Q: The target is the putative calcium-binding protein CML34 from Folsomia candida: MAHNRRYDHYEVEAVFKKMPTFNDDTIDVTDLNVFFANMNYTCTDEQRAAYNKYLRDYHNRKLPLDLAVACLAVIDDPKEMMRHNVTALDQNKDGIIDEAEFKCIVQLLLVHDPTFPKVDYAKFFEEADTDGDGQVTIEEAVEWIGKNTKK

The starting design is a 93-residue minibinder: SEYNFEGLGEEELRLMILRIRIKSLFDEIRDYVPEEKRERYRDLVRRLEEAGNSREAFREILRELYEVLRKIPDREKKYTYIMLMLNILFVLQ

Backbone model:
């Protein structure tokens, strides 16, 4: 799959405002293909269908400028996104990943990669606790994920 | 962790994880919500607390959350949180 470059907020706005259906900081979904093409933005047919369904269901078949900027100009950094997800799972907010939270991490990873290898908590703990202090921090878990996934 | 994941089907576990992610998103945005949206924000938090693990309730809550997020004055935070919301919504589809 082709990787999209980092988009500048201003270039997204400039192309968006030139779309034939631009009005009141929105465009109609009928311009979505042209908008993506003019941005040189690529996505899978599945991603394309998901965008269309969301805009149809929640935005009256229109794409707001703020959504376009959020989707294209915010850095899609897989490590940073995973940090947000792992942080969300730290329910007691102690910064430490326990076995129950590890099981949730595995479920998150399986959504992204159904072929994710079987790793139990003991092996995760041994590999992720890089400073050997007997605890796995959120950052250590995120680093372990980066080493053990294909992205 | 206080969560018990044993015995759950894959769909139930997925919904519980999504609820946790939505709650975390609400916690992150709390201090960025402008005054004119604070009552709506609190209403959405309460509705999440009452929703159980309902896919339809999560979709409705997130649909309305966009109207809070778009009003966040800090542009970078606004767009980051809109993207996080979209990440959750696409999984809910």
């Amino acid at each position: 799959m082709a990787h999209n470059r980092r988009y500048d907020h201003y270039e997204v706005e400039a192309v968006f405002k030139k779309m034939p259906t631009f009005n009141d900081d929105t465009i109609d979904v009928t311009d979505l293909n042209v908008f993506f093409a003019n941005m040189n933005y690529t996505c899978t047919d599945e991603q394309r269908a998901a965008y269309n369904k969301y805009l149809r269901d929640y935005h009256n078949r229109k794409l707001p400028l703020d959504l376009a900027v959020a989707c294209l100009a915010v850095i899609d950094d897989p490590k940073e996104m995973m940090r947000h997800n792992v942080t969300a799972l730290d329910q007691n907010k102690d910064g430490i990943i326990d076995e129950a939270e590890f099981k949730c991490i595995v479920q998150l990873l399986l959504v992204h990669d159904p072929t994710f290898p079987k790793v139990d908590y003991a092996k995760f703990f041994e590999e992720a606790d890089t400073d050997g202090d007997g605890q796995v921090t959120i950052e250590e878990a995120v680093e372990w994920i980066g080493k053990n996934t294909k992205k | 962790s206080e969560y018990n994941f044993e015995g759950l089907g894959e769909e139930e576990l997925r919904l519980m994880i999504l609820r946790i992610r939505i709650k975390s998103l609400f916690d992150e945005i709390r201090d960025y919500v402008p005054e004119e949206k604070r009552e709506r924000y609190r209403d959405l938090v309460r509705r999440l607390e009452e929703a159980g693990n309902s896919r339809e309730a999560f979709r409705e809550i997130l649909r309305e959350l966009y109207e809070v997020l778009r009003k966040i004055p800090d542009r970078e935070k606004k767009y980051t949180y809109i993207m996080l919301m979209l990440n959750i919504l696409f999984v809910l589809q």

Where do they meet?

A: On a mostly helical surface. Binder helix 4 lies against target Tyr54, Leu67, Ala70, Val74 and Met81, helix 1 runs past target His84, Asn85, Ala88 and Leu108, and helix 3 reaches target Tyr58 and His59. All structures and outcomes here come from computation rather than measurement.

Q: Is Leu84Tyr harmful or helpful to the complex?

A: Neither; it is predicted to be roughly neutral. Either side chain at this helix 4 position rests on target Met81 and His84, so the ring finds no new partner. The starting design remains the baseline.

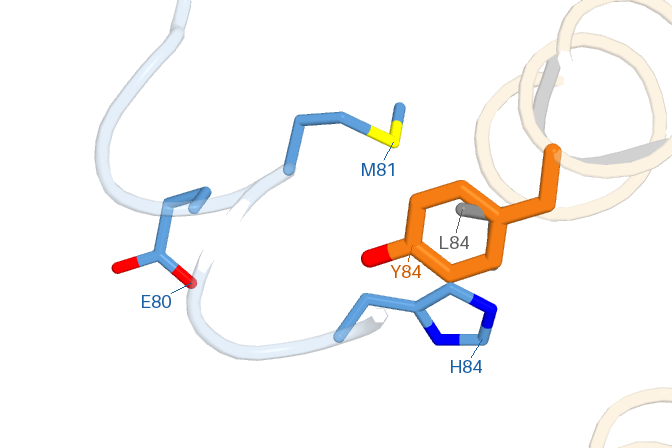
Leu84Tyr, with the old side chain gray, the new one orange, and target Glu80, Met81 and His84 blue. These views use one predicted model apiece and draw its polar contacts as dashes; a bond that most other predictions lack is treated as absent in the text.

Q: Would Glu2Asn disrupt binding?

A: No, modelled binding looks undisturbed. This loop position has no lasting contact with the target, with or without its charge.

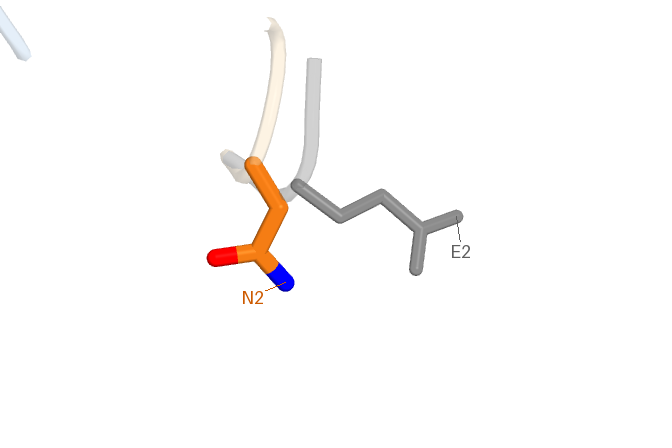
Glu2Asn, with no target residue near enough to draw.

Q: Is the Glu6Gln variant a stronger binder?

A: No, it is expected to bind about as well. Neither acid nor amide engages the target steadily from this loop.

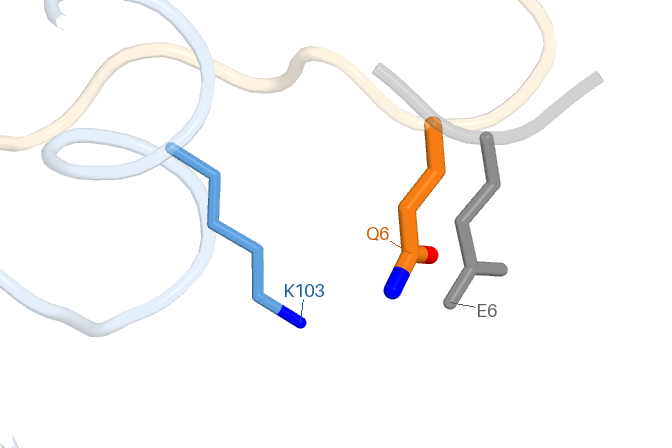
Glu6Gln with target Lys103.

Q: What is your verdict on Ser1His+Ser24Phe: a help, a hindrance, or neither?

A: Neither, by prediction. Binder residue 1 only grazes the target in either form. On helix 1, serine meets target Ala88, while phenylalanine also covers target His84 and Thr87. The broader contact brings no evident benefit, and the baseline stays.

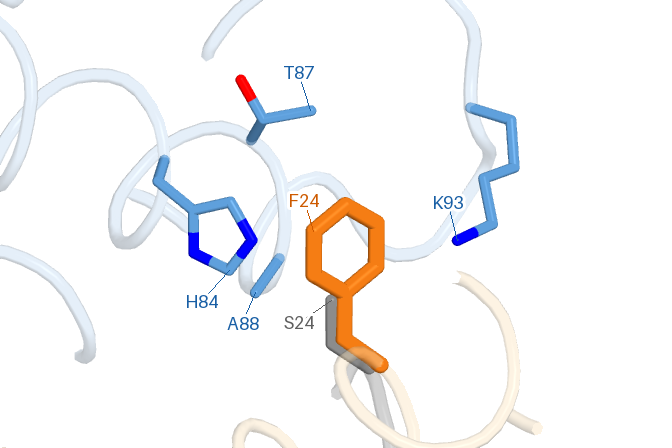
Ser24Phe with target His84, Thr87, Ala88 and Lys93.

Q: Is binding lost with Leu89Met?

A: No, the prediction is a gain. Leucine, near the end of helix 4, touches target Tyr54; methionine keeps that contact and reaches target Tyr58. Its longer, flexible, sulfur-bearing chain plausibly fits these aromatic rings better. This variant becomes the baseline.

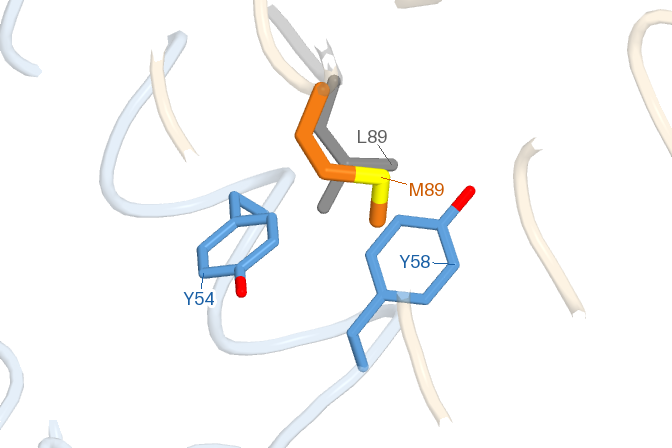
Leu89Met with target Tyr54 and Tyr58.

Q: Say we put Tyr3Phe+Leu84Gly into the binder. Gain, loss, or no real change?

A: A predicted loss, so neither is kept. Binder Phe3 leans on target Gln91, where this baseline's loop tyrosine has no steady partner. Binder Gly84 gives up target Met81 and His84. Glycine removes packing and tends to destabilize helices, making it the likelier cause, though this pair cannot establish that.

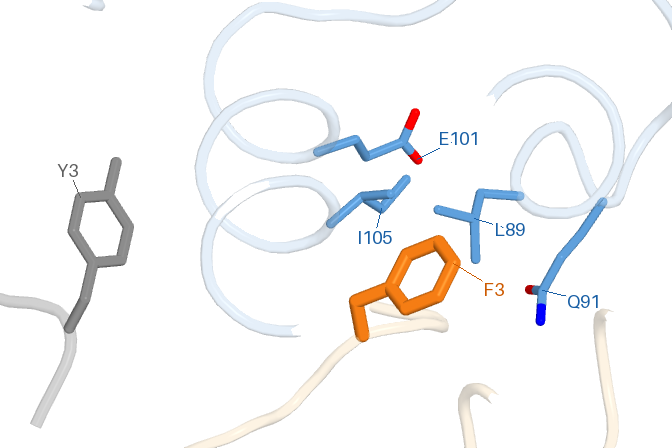
Tyr3Phe with target Leu89, Gln91, Glu101 and Ile105, the old binder overlaid on the new pose.

Q: Does Asn87Leu harm or help the complex?

A: Neither; the computed effect is roughly neutral. This helix 4 asparagine has no firm contact in the baseline, and leucine merely brushes target Met81 and His112, apparently burying little of its nonpolar surface. Asparagine stays.

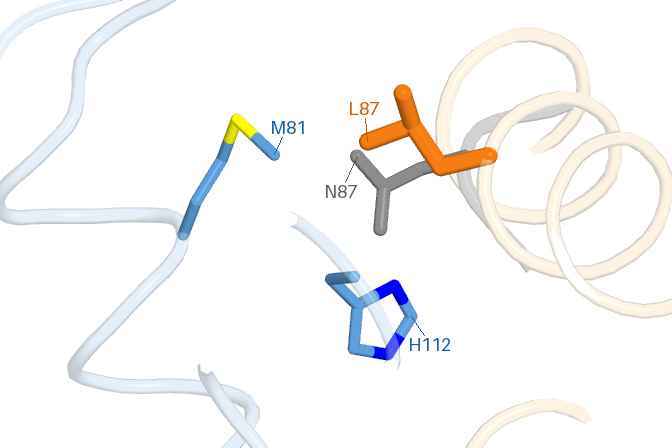
Asn87Leu with target Met81 and His112.

Q: Would Arg14Lys disrupt binding?

A: No, predicted binding holds. The positive charge on helix 1 is conserved, and neither side chain settles against the target.

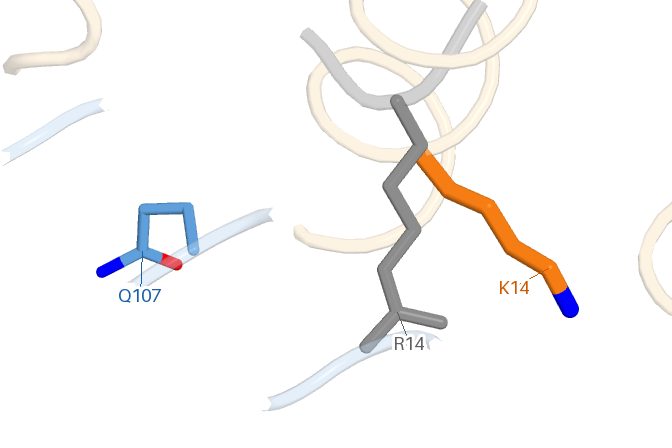
Arg14Lys with target Gln107.

Q: Is the Arg63Ser variant a stronger binder?

A: Yes, it is predicted to be stronger. Both residues touch target Tyr58 from helix 3, and binder Ile20 actually loses target Ala88, so the contacts do not explain the gain. Arg63Ser joins Leu89Met in the baseline.

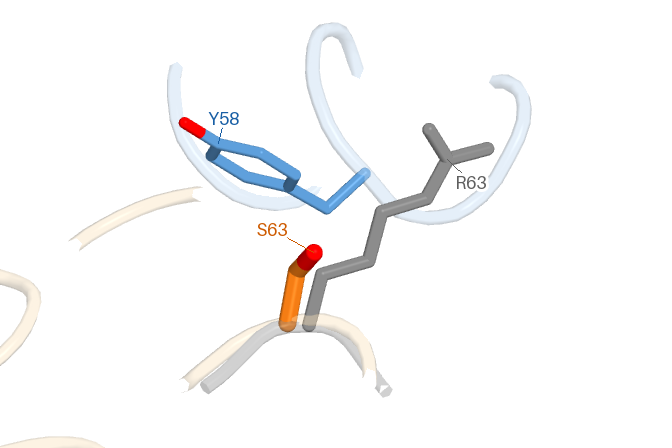
Arg63Ser with target Tyr58.

Q: Your verdict on Tyr3Phe alone: help, hindrance, or neither?

A: Neither, really, as modelled. Both rings now lie against target Gln91, and phenylalanine adds target Cys104. The hydroxyl seems dispensable, which further implicates Leu84Gly in the earlier loss. The baseline keeps tyrosine.

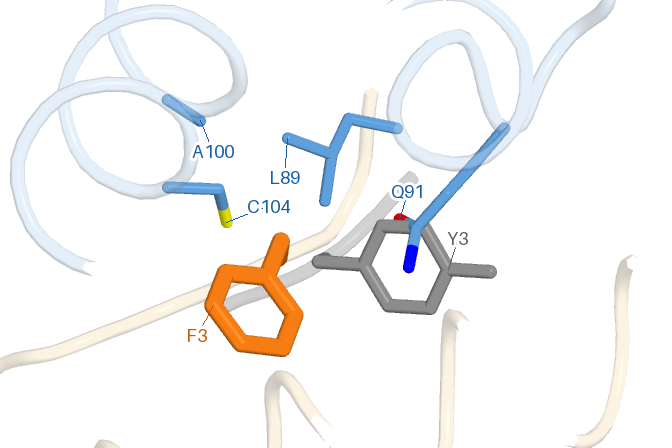
Tyr3Phe with target Leu89, Gln91, Ala100 and Cys104.

Q: Is binding lost with Leu84Tyr on this baseline?

A: No, it is predicted to be preserved. Tyrosine again takes over leucine's contacts with target Met81 and His84, while binder Asn87 slips off that methionine. The baseline is unchanged.

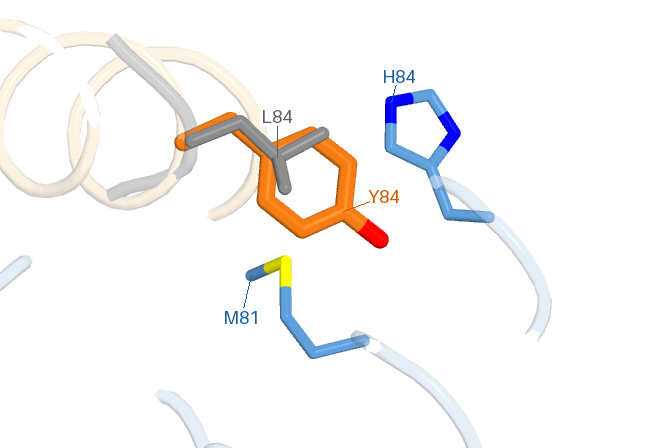
Leu84Tyr with target Met81 and His84.

Q: Say we introduce Glu2Asn here. Gain, loss, or no real change?

A: No real change is expected. Neither residue holds on to the target from the loop.

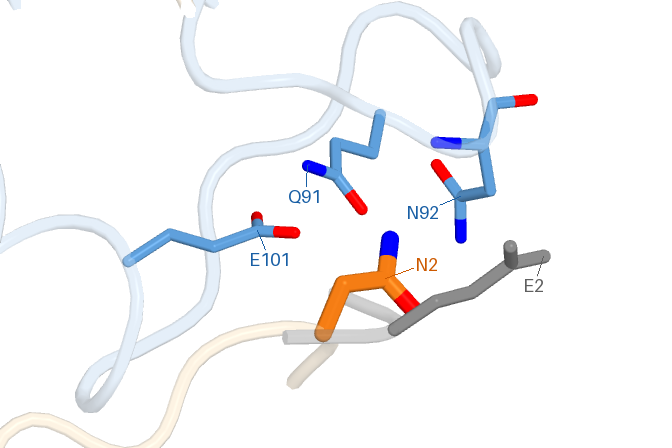
Glu2Asn with target Gln91, Asn92 and Glu101.

Q: Is Tyr79Thr+Gln93Tyr harmful or helpful?

A: Roughly neutral in the prediction. On helix 4, binder Tyr79 contacts target His9, Asp66, Val69 and Ala70, hydrogen-bonding to the aspartate; threonine retains only the valine. At the binder's tail, Tyr93 keeps glutamine's contact with target Lys53, adds target Tyr54 and hydrogen-bonds to target Asp57. Losses and gains may cancel, and neither change is carried forward.

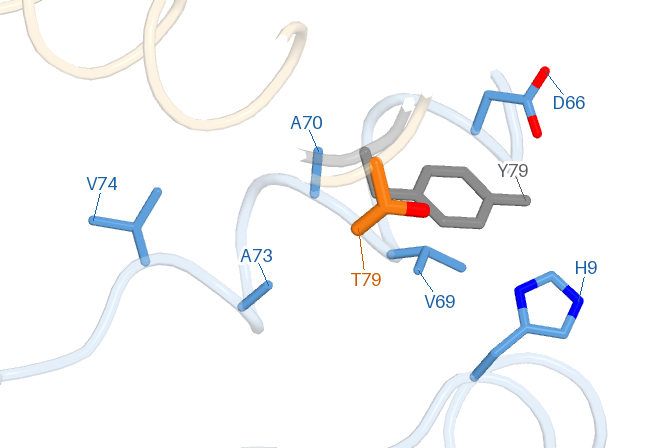
Tyr79Thr with target His9, Asp66, Val69 and Ala70.

Q: Would Met83Ala+Leu84Tyr disrupt binding?

A: No, it enhances predicted binding. On helix 4, binder Met83 touches target Val74, whereas alanine nestles among target Ala70, Val74 and Ile75. Binder Tyr84 keeps target Met81 and His84 and now hydrogen-bonds to target Glu80. Perhaps the small alanine lets the helix seat more closely, bringing the hydroxyl within reach.

Since Leu84Tyr alone is neutral on the same baseline, Met83Ala appears necessary, but whether it suffices is unknown. Both changes enter the baseline.

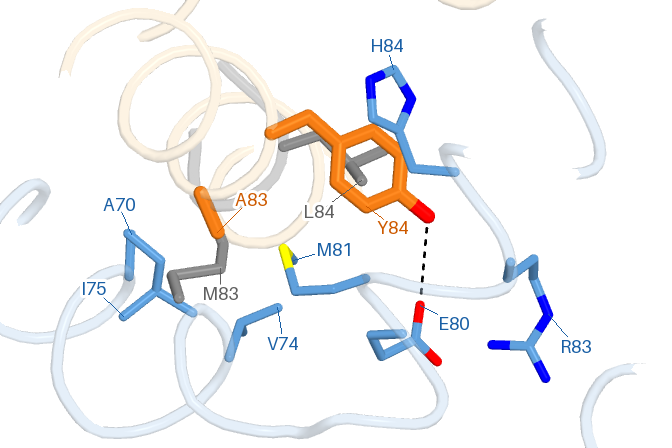
Met83Ala+Leu84Tyr with target Ala70, Val74, Ile75, Glu80, Met81 and His84.

Q: Is the Arg21Asn+Tyr79Arg variant a stronger binder?

A: No, it is predicted to be weaker. From helix 1, binder Arg21 hydrogen-bonds to target His84, Asn85 and His112; the shorter asparagine simply rests against target Asn85. Binder Arg79 keeps target Val69 and adds Ala73, but loses target His9 and Asp66 and sits near the likewise positive target Arg6. Lost hydrogen bonds, repulsion or both could be responsible. The baseline stands.

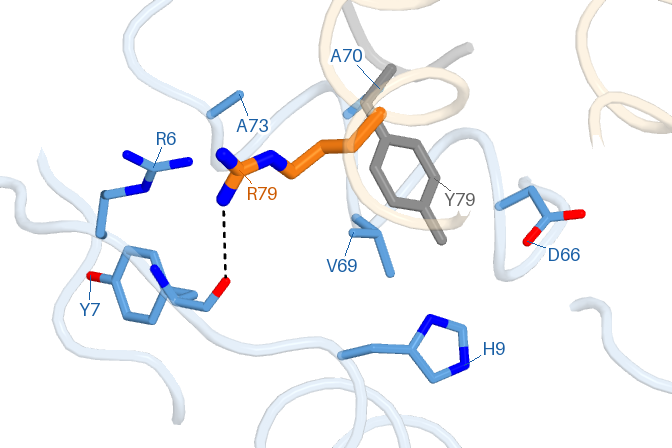
Tyr79Arg with target Arg6, His9, Asp66, Val69 and Ala73.

Q: And Glu2Asn on this baseline: help, hindrance, or neither?

A: Neither, by computation. Glutamate only skims target Gln91, so little is given up when asparagine makes no stable contact. Glutamate stays.

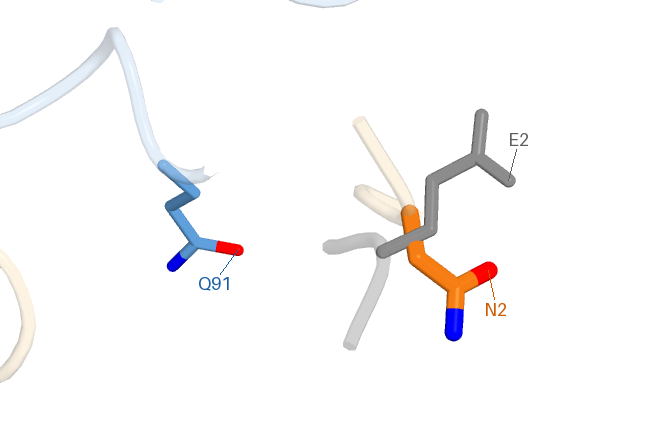
Glu2Asn with target Gln91.

Q: Is binding lost with Arg21Leu+Arg75Glu?

A: Yes, modelled binding declines. Binder Leu21 touches target Asn85, but its side chain cannot form arginine's hydrogen bonds. On helix 4, binder Arg75 has only glancing contact with target Tyr10 and Glu13, as its replacement does with target His9. Binder Lys78 also loses target Asp66.

Both variants lacking binder Arg21 fare worse, suggesting its hydrogen bonds matter. Neither isolates it, however, and reversing a charge near target Glu13 could contribute. The pair is dropped.

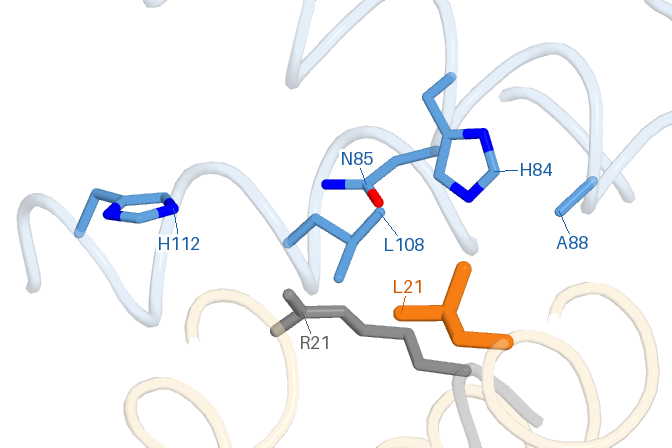
Arg21Leu with target His84, Asn85, Ala88, Leu108 and His112.

Q: Which design comes out best overall?

A: The one carrying Arg63Ser+Met83Ala+Leu84Tyr+Leu89Met, predicted to be far better than the start, with a confidently modelled interface: SEYNFEGLGEEELRLMILRIRIKSLFDEIRDYVPEEKRERYRDLVRRLEEAGNSREAFREILSELYEVLRKIPDREKKYTYIAYMLNIMFVLQ

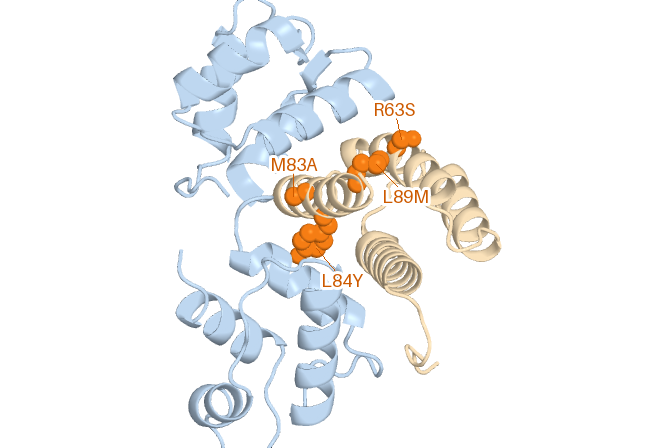
The final complex, with the target pale blue, the binder pale orange, and side chains that differ from the start as orange spheres.

Q: What does this target want from a binder?

A: The predictions favor a snug, largely nonpolar helix 4. Binder Ile82, Leu86 and Phe90, though never varied, cover the surface around target Tyr54, Leu67, Ala70 and Ile75. Alongside them, the favored choices are flexible Met89 against the target's tyrosines, and small Ala83 paired with Tyr84, which reaches target Glu80. On helix 3, serine is preferred to arginine at binder position 63, for unclear reasons. On helix 1, binder Leu13, Ile17 and Ile20 supply nonpolar packing, while position 21 appears to need a long hydrogen-bond donor such as arginine.

Judging from paired changes, the predictions argue against glycine at binder position 84, replacing Arg21, a positive charge at 79 near target Arg6, and possibly an acid at 75. The substitutions at binder positions 2, 6 and 14, which scarcely meet the target, offer no expected benefit.